Scientist: The target is a cyclase from Nonomuraea, possibly a single domain of it: MQRTLIVAKMDAANADAVAALFAKSDASELPHLIGASRRTLFRFHDLYFHLVEAGEDITDGLYKARSTELYKELNTGLSEFISPYDPNWREPKDAMATPFYHWEA

The starting nanobody, numbered sequentially along the chain: QVQLVESGGGLVQAGGSLRLSCAASESLSSIFAMGWFRQAPGPEREFVATIIIRNGKAYYRNSVKGRFTISRDNAKNTVYLQMNNMKPEDTAVYYCAAIPRSEVATRGGFRYWGQGTQVTVSS

Computed backbone of the complex, before any changes:
Amino acid sequence: MQRTLIVAKMDAANADAVAALFAKSDASELPHLIGASRRTLFRFHDLYFHLVEAGEDITDGLYKARSTELYKELNTGLSEFISPYDPNWREPKDAMATPFYHWEA
Amino acid sequence: QVQLVESGGGLVQAGGSLRLSCAASESLSSIFAMGWFRQAPGPEREFVATIIIRNGKAYYRNSVKGRFTISRDNAKNTVYLQMNNMKPEDTAVYYCAAIPRSEVATRGGFRYWGQGTQVTVSS
Repeated sequence: MQRTLIVAKMDAANADAVAALFAKSDASELPHLIGASRRTLFRFHDLYFHLVEAGEDITDGLYKARSTELYKELNTGLSEFISPYDPNWREPKDAMATPFYHWEA
Repeated sequence: QVQLVESGGGLVQAGGSLRLSCAASESLSSIFAMGWFRQAPGPEREFVATIIIRNGKAYYRNSVKGRFTISRDNAKNTVYLQMNNMKPEDTAVYYCAAIPRSEVATRGGFRYWGQGTQVTVSS
């Protein structure tokens, strides 16, 4: 199971709106195009955490999906509520956290 | 488990109106969101509209904005889709779907679906 953790800023009051946008998108073909198996969203104060789980690395699928209308619609909707944590952000991988410890039972 | 029952489908001429209803088996207060999806001949259901039950915020597919309105009636545990100025491309089976509040952070997504109601728009 591969994990991608995206970190950004979100006013906590917008959590319901963001959840609804992902619920809409996750009922489409978009998660299959990316290769995502699970999505969990976390909020903490003004921080947003987006955990994607997949059988394989989603990078190629994600970058290929960026040209689709499904991706553009989701991204446009999310941009109202979610903003970069890093002011130097330019592309999706700039918001991805680096793993530095893993354990399994 | 949430059971959903659609009604109000039928035949309408282009430019006409229909109102779909979706009755939920539980109080709307226990539901995070309800929505409408449709499937014409083709591989996928497409999103039409959704409403967040707590605050009434609604989202629409771009091609239906200004023509369709989703609304809720908490007293009747029912969500409506008012479809105005209908076009032949609106012809589809329309499905109601729901996300229970208890599942939005766990099993998430639109997991509960009605059986669908046929909407046909003649030219």

Colleague: The structures and outcomes I describe all come from a structure prediction model, so real binding may differ.

Scientist: Do I31F and I52V together help or hurt?

Colleague: They hurt badly, in the prediction. The binder's Ile31, in CDR1, has no steady contact, while Ile52, in CDR2, packs against the target's Asp16 and Ala20. The mutant has no reliable docking position. Valine may be too short, or phenylalanine may disturb CDR1, but the two effects can't be separated.

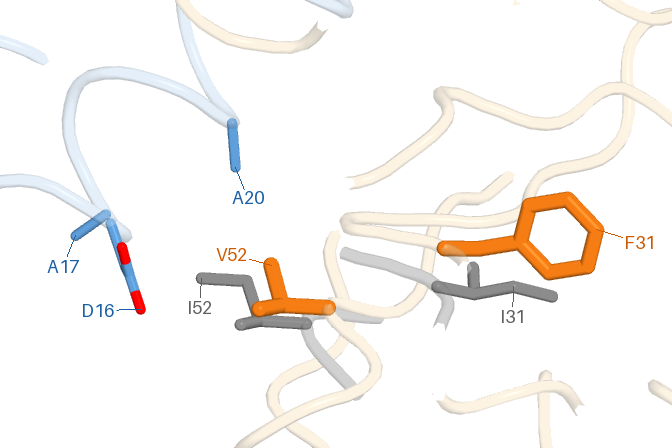
Mutations I52V and I31F near the target's Asp16, Ala17 and Ala20, with old side chains in gray, new ones in orange and target residues in blue. Each close-up shows one of several predicted models, with close polar atoms joined by dashes; the text goes by what most predictions agree on, which may be fewer bonds.

Scientist: Is G109L predicted to improve on the parent sequence?

Colleague: No, it is a large step backward. The binder's Gly109, in CDR3, makes no lasting contact, yet with leucine the complex can't be modelled with confidence. Glycine fits tight spaces and allows unusual backbone angles, so the loop may need one of those properties.

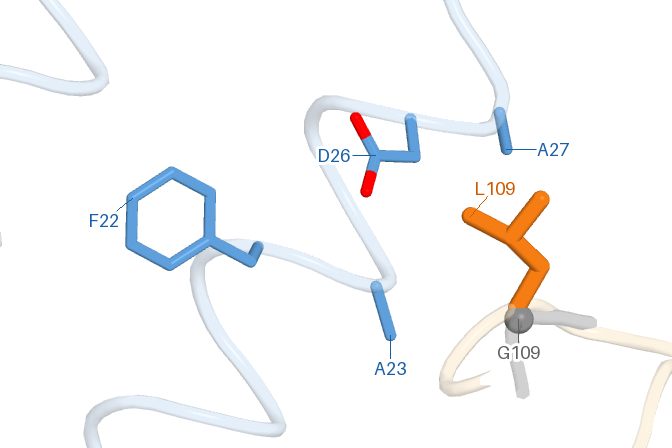
G109L laid onto the parent sequence's pose, with the target's Phe22, Ala23, Asp26 and Ala27.

Scientist: F32W: good idea or bad idea for binding?

Colleague: Bad idea; predicted binding drops. The binder's Phe32, in CDR1, rests on the target's Asp16, Ala19 and Ala20, where small alanines leave a helix surface that a flat ring can cover. With tryptophan the placement becomes uncertain, perhaps because the double ring is too bulky.

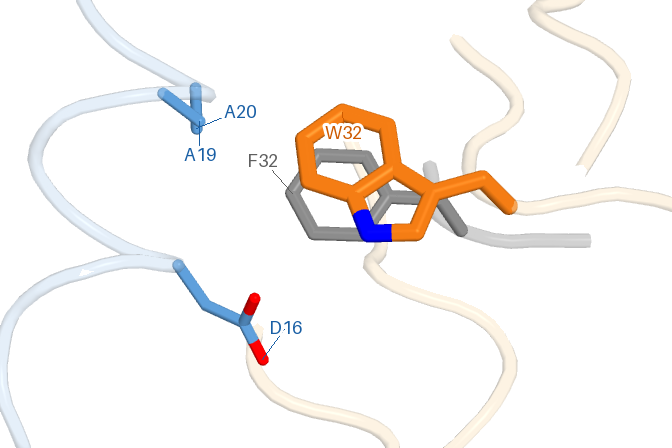
F32W beside the target's Asp16, Ala19 and Ala20.

Scientist: What does K57R do?

Colleague: It helps, according to the model. Lys57, in the binder's CDR2, has no stable contact, but arginine packs against the target's Phe81. Its flat, charged tip is well suited to an aromatic ring. The binder's Tyr59 also gains a hydrogen bond to the backbone of the target's Ala17, which may contribute. This mutant becomes the parent sequence.

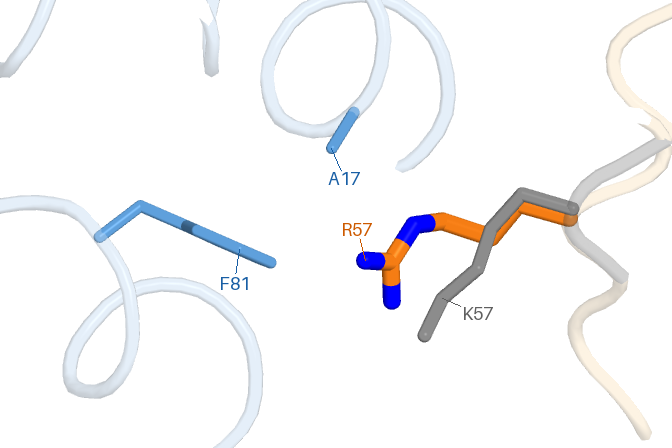
K57R with the target's Ala17 and Phe81.

Scientist: Is F110L an improvement on that?

Colleague: No, a predicted step backward. The binder's Phe110, in CDR3, lies against the target's Ala23. Leucine keeps that contact, adds a backbone-to-backbone hydrogen bond with it and reaches the target's Lys24. Those additions don't explain a loss, though a broad ring may cover this surface better than a branched chain.

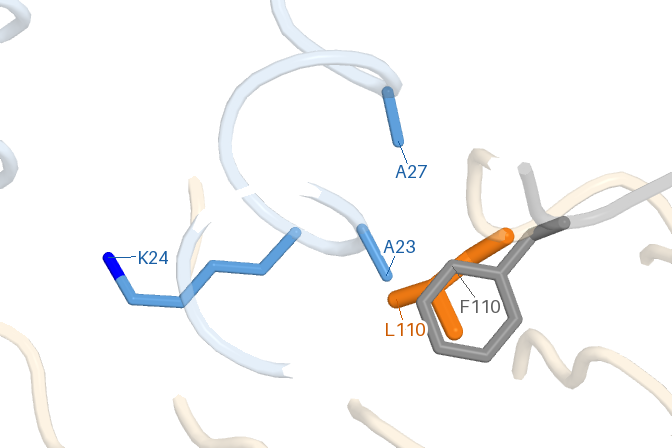
F110L near the target's Ala23, Lys24 and Ala27.

Scientist: Is R101K a good idea?

Colleague: A bad one; computed binding falls sharply. Arg101, in the binder's CDR3, only grazes the target's Asp16, and lysine has no consistent contact. So faint a touch hardly accounts for the drop. Both residues are positive, so arginine's reach or its wider hydrogen bonding may matter, possibly in shaping the loop.

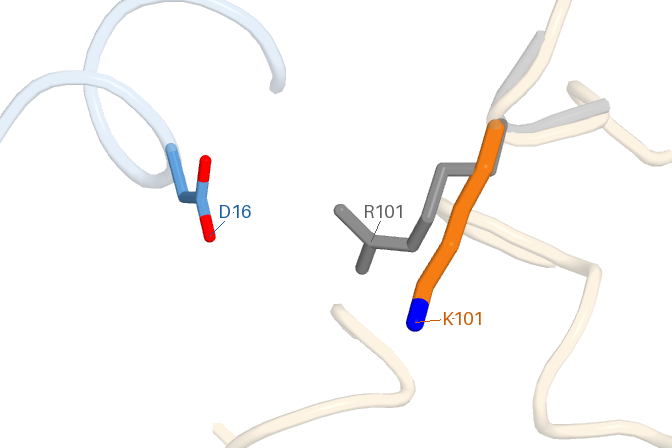
R101K and the target's Asp16.

Scientist: Does F32D help or hurt?

Colleague: It is predicted to hurt a great deal. The binder loses the ring covering the target's Asp16, Ala19 and Ala20, and no dependable pose emerges. Aspartate offers little nonpolar surface and would bring a negative charge near that same Asp16, both plausible reasons.

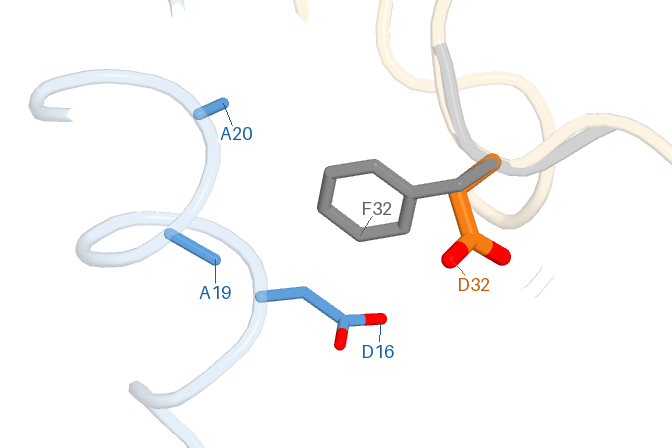
F32D laid onto the parent sequence's pose, with the target's Asp16, Ala19 and Ala20.

Scientist: Would R54L beat the parent sequence?

Colleague: No, the model puts it far behind. Arg54, in the binder's CDR2, forms a salt bridge with the target's Asp16, whereas leucine just brushes that residue. The likely cost is replacing a positive partner for the acid with a greasy side chain.

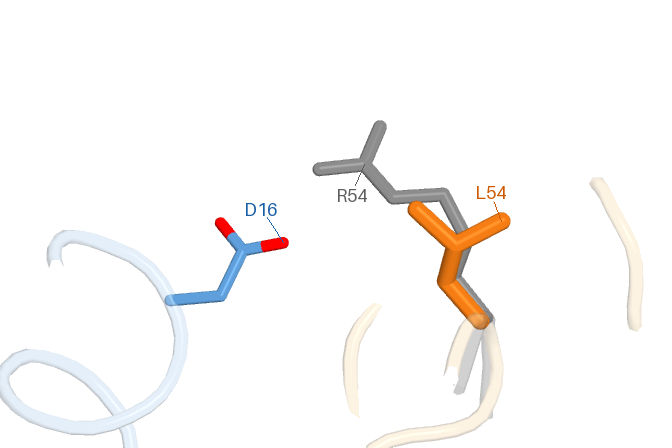
R54L and the target's Asp16.

Scientist: And F32Y, good or bad for binding?

Colleague: Bad; expected binding drops steeply. Phenylalanine packs on the target's Asp16, Ala19 and Ala20, but with tyrosine the binder can't be placed reliably. The only addition is a hydroxyl, which suggests little tolerance here for extra length or polarity.

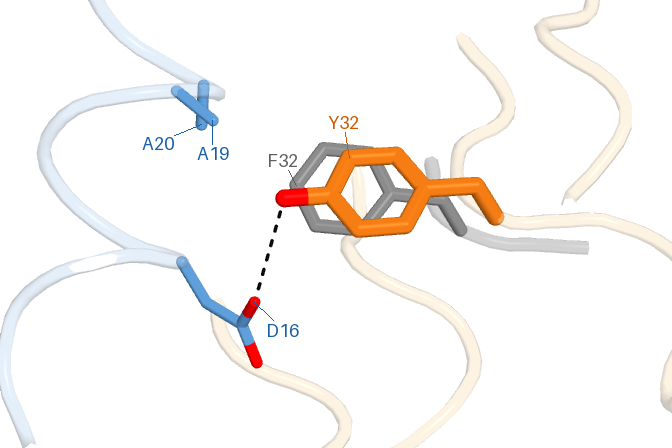
F32Y against the target's Asp16, Ala19 and Ala20.

Scientist: Help or hurt for Y59P?

Colleague: It hurts heavily in the prediction. The binder's Tyr59, in CDR2, hydrogen bonds to the backbone of the target's Ala17 and packs against Ala20, Leu21 and Lys24 on the target. Proline keeps none of this. It lacks the reach of the ring, and its constrained backbone may also distort the strand.

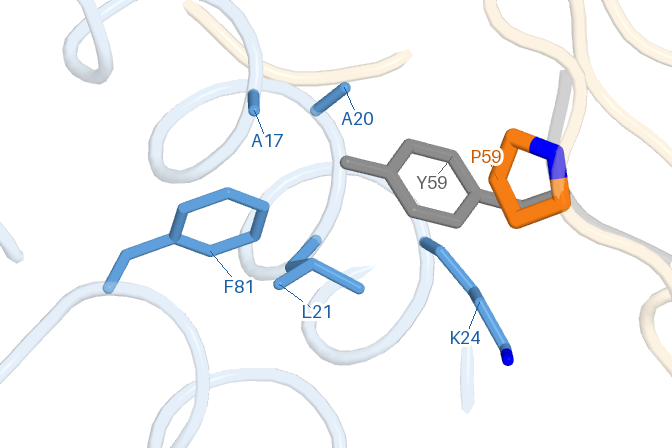
Y59P with the target's Ala17, Ala20, Leu21, Lys24 and Phe81.

Scientist: Does F110Y improve on the parent sequence?

Colleague: Yes, a predicted improvement. The binder's residue 110 packs on the target's Ala23 with either ring, so the contacts don't reveal why. The hydroxyl may suit a partly exposed position while the ring preserves the packing. Tyr110 joins Arg57 in the parent sequence.

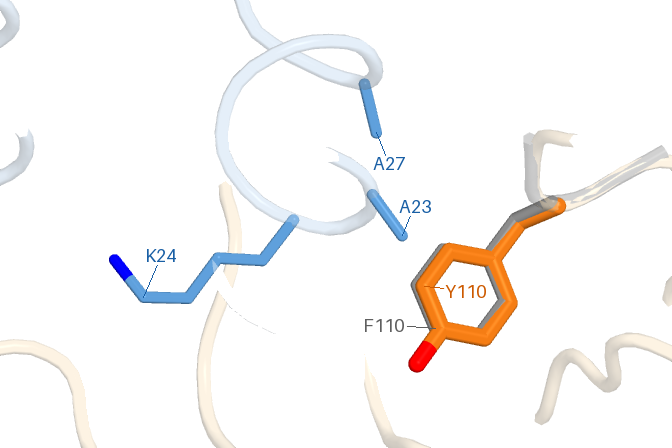
F110Y near the target's Ala23, Lys24 and Ala27.

Scientist: Y59F with I99L: good idea or bad?

Colleague: Good idea; modelled affinity rises. At binder position 59, phenylalanine gives up the hydrogen bond and the contact with the target's Lys24, and sits against the target's Ala17, Ala20, Leu21 and Phe81, a nonpolar patch that should suit it. The binder's residue 99, in CDR3, only skims the target's Ala23 before and after.

Elsewhere, the binder's Phe37 and Tyr110 gain packing on the target's Lys24, and its Trp113 on the target's Ala27. Neither mutation can take the credit alone, and both enter the parent sequence.

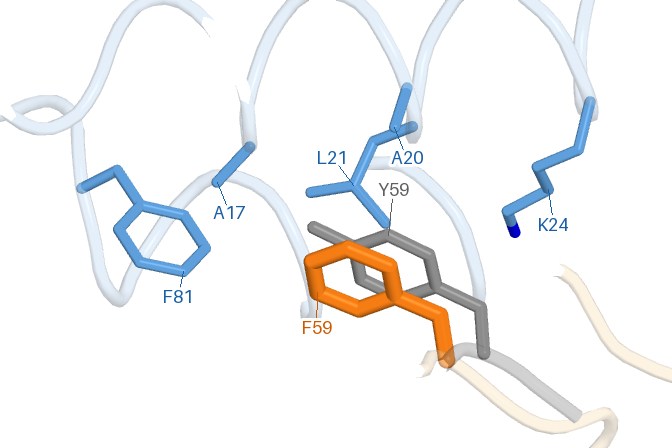
Y59F among the target's Ala17, Ala20, Leu21, Lys24 and Phe81.

Scientist: Does I52M help or hurt?

Colleague: It hurts predicted binding. Methionine keeps isoleucine's contacts with the target's Asp16 and Ala20 and adds the target's Ala17. Meanwhile, the binder's Phe59 trades the target's Phe81 for Lys24. The longer, more flexible chain may be nudging that ring out of its patch.

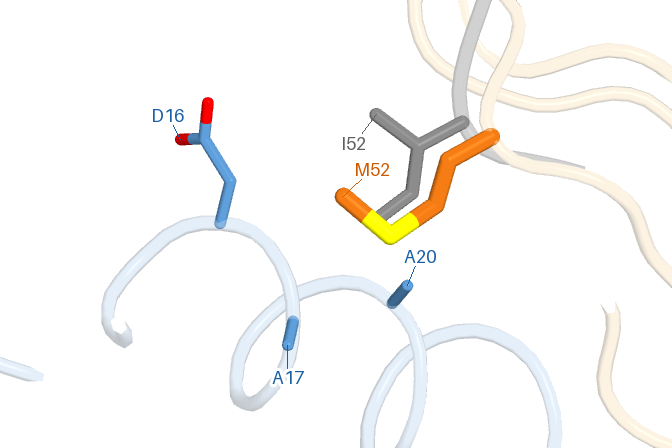
I52M beside the target's Asp16, Ala17 and Ala20.

Scientist: Are F32H and R57Y together an advance on the parent sequence?

Colleague: No, a big step backward in the model. The binder's His32 hydrogen bonds to the backbone of the target's Asp16 and still packs on it, but leaves the target's Ala19 and Ala20. Tyr57 keeps arginine's contact with the target's Phe81 and adds a hydrogen bond to the target's Glu80.

The binder's Ile52 picks up the target's Ala17, but Phe59 loses the target's Ala20 and Trp113 loses its Ala27. The new hydrogen bonds apparently don't repay the lost packing, though I can't assign the loss to either mutation.

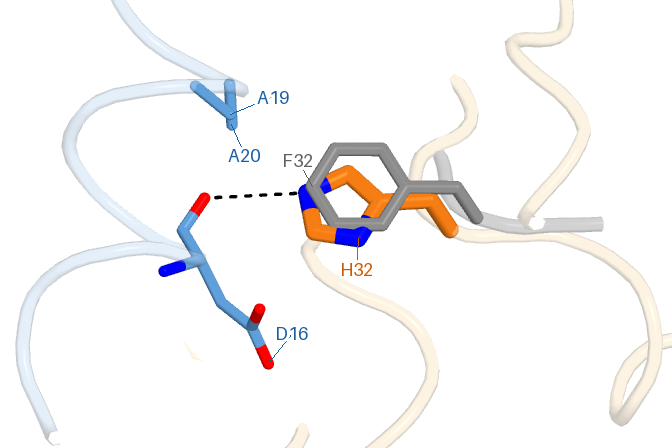
F32H with the target's Asp16, Ala19 and Ala20.

Scientist: Is R57M good or bad for binding?

Colleague: Neither, really. Predicted binding holds about steady. Arginine packs on the target's Phe81, while methionine only grazes that ring and the target's Ala17. The binder's Phe59 again swaps the target's Phe81 for Lys24, and its Phe37 and Trp113 lose the target's Lys24 and Ala27, respectively.

So a positive charge at binder position 57 seems dispensable, and Phe59 leaving the target's Phe81 can't fully explain the I52M result. The parent sequence keeps arginine.

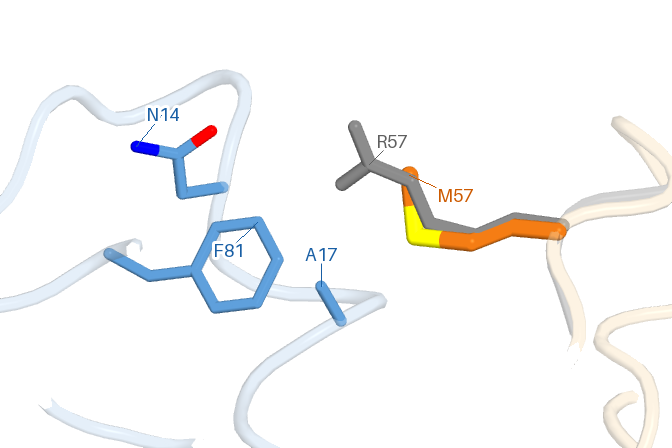
R57M near the target's Asn14, Ala17 and Phe81.

Scientist: What about Y110F, help or hurt?

Colleague: The prediction says it hurts severely. The binder's Tyr110 lies against the target's Ala23 and Lys24, and without the hydroxyl no trustworthy pose is found. Phenylalanine did allow a pose before Y59F and I99L, so the hydroxyl may matter more alongside those mutations. The contacts don't show why.

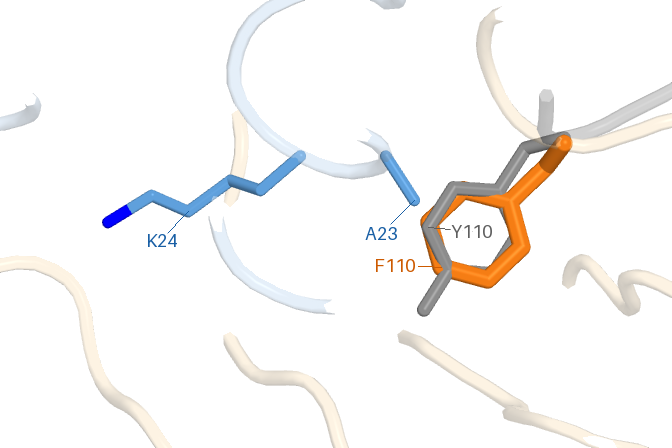
Y110F with the target's Ala23 and Lys24.

Scientist: Is F32Y an improvement in the current parent sequence?

Colleague: No, again a large predicted setback. This time the binder's Tyr32 has a defined position, hydrogen bonding to the backbone of the target's Asp16 and packing on that residue and Ala19. It loses the target's Ala20, however, and the binder's Phe59 loses the target's Phe81. Satisfying the hydroxyl may pull the ring off its preferred surface.

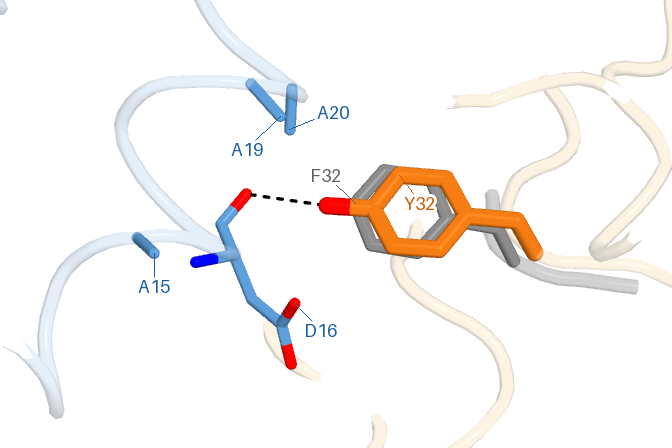
F32Y beside the target's Ala15, Asp16, Ala19 and Ala20.

Scientist: F59Q: good idea or bad idea?

Colleague: Bad idea; computed binding drops a long way. The binder's Phe59 covers the target's Ala17, Ala20, Leu21 and Phe81, and glutamine leaves the docking uncertain. A flexible, polar amide is probably a poor substitute for a ring on so nonpolar a patch.

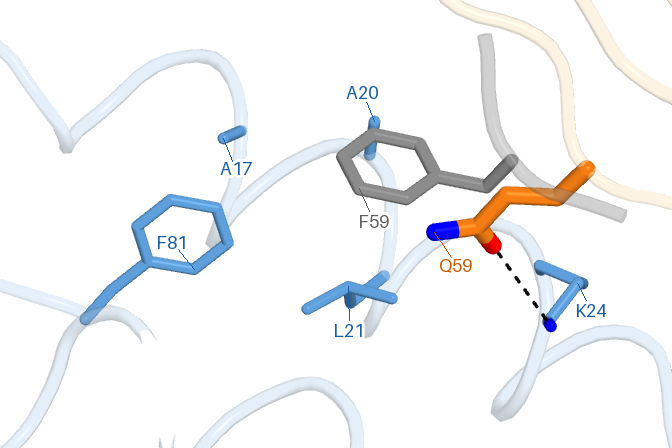
F59Q with the target's Ala17, Ala20, Leu21, Lys24 and Phe81.

Scientist: Does R54K help or hurt?

Colleague: Neither, in the prediction. The binder's Arg54 forms a salt bridge with the target's Asp16, and lysine makes no persistent contact, yet the result is roughly equal. Given the large loss with leucine, a positive charge nearby may matter more than a fixed salt bridge. Arg54 stays.

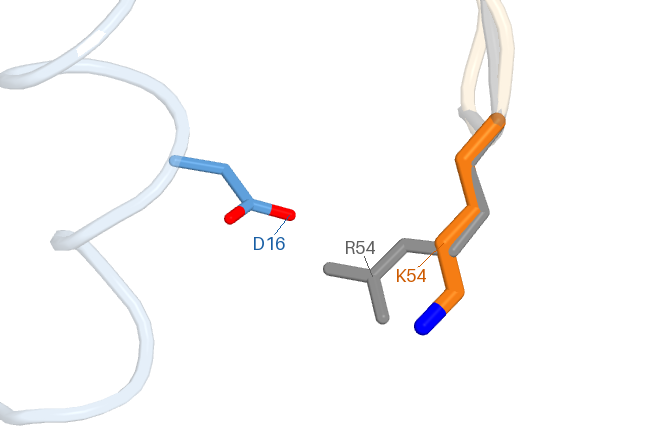
R54K and the target's Asp16.

Scientist: Which design comes out best overall?

Colleague: The one carrying K57R, Y59F, I99L and F110Y. It has a confidently modelled interface and is predicted to bind far better than the start: QVQLVESGGGLVQAGGSLRLSCAASESLSSIFAMGWFRQAPGPEREFVATIIIRNGRAFYRNSVKGRFTISRDNAKNTVYLQMNNMKPEDTAVYYCAALPRSEVATRGGYRYWGQGTQVTVSS

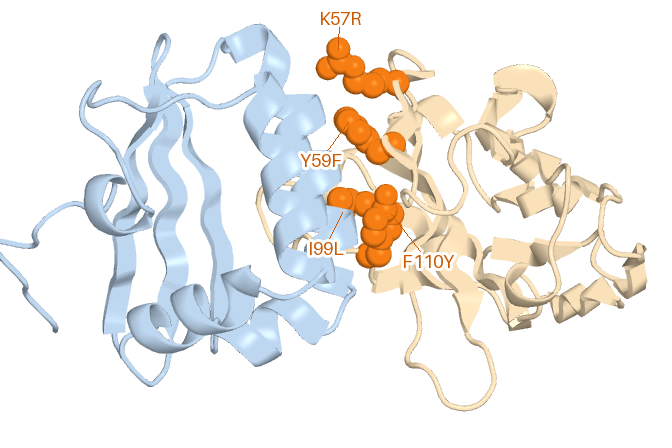
The whole final complex, with the target in pale blue, the binder in pale orange and the side chains that differ from the start as orange spheres.

Scientist: So what does this target want from a binder?

Colleague: The predictions favor rings laid over the target's alanine-rich helical surface from Asp16 to Ala27, extending to Phe81. On the binder, that means phenylalanine at 32 over the target's Ala19 and Ala20, an aromatic ring at 59 by the target's Leu21 and Phe81, and tyrosine at 110 against the target's Ala23 and Lys24. Phe59 is favored together with Leu99.

They also favor isoleucine at binder position 52, a positive residue at 54 near the target's Asp16, and arginine at 57 by the target's Phe81, though methionine does about as well there. The framework's Phe37, Phe47 and Trp113 complete the packing around the target's Lys24 and Ala27. The binder's Glu44 sits near the like-charged Glu29 of the target, but no mutant tests that pairing.

The predictions argue against larger or more polar residues at binder position 32, proline or glutamine at 59, and leucine at 54 or 110. They also favor keeping the binder's Arg101 and Gly109, despite how little these touch the target. Extra contacts or hydrogen bonds alone don't ensure better predicted binding here, especially when nonpolar packing is lost in exchange.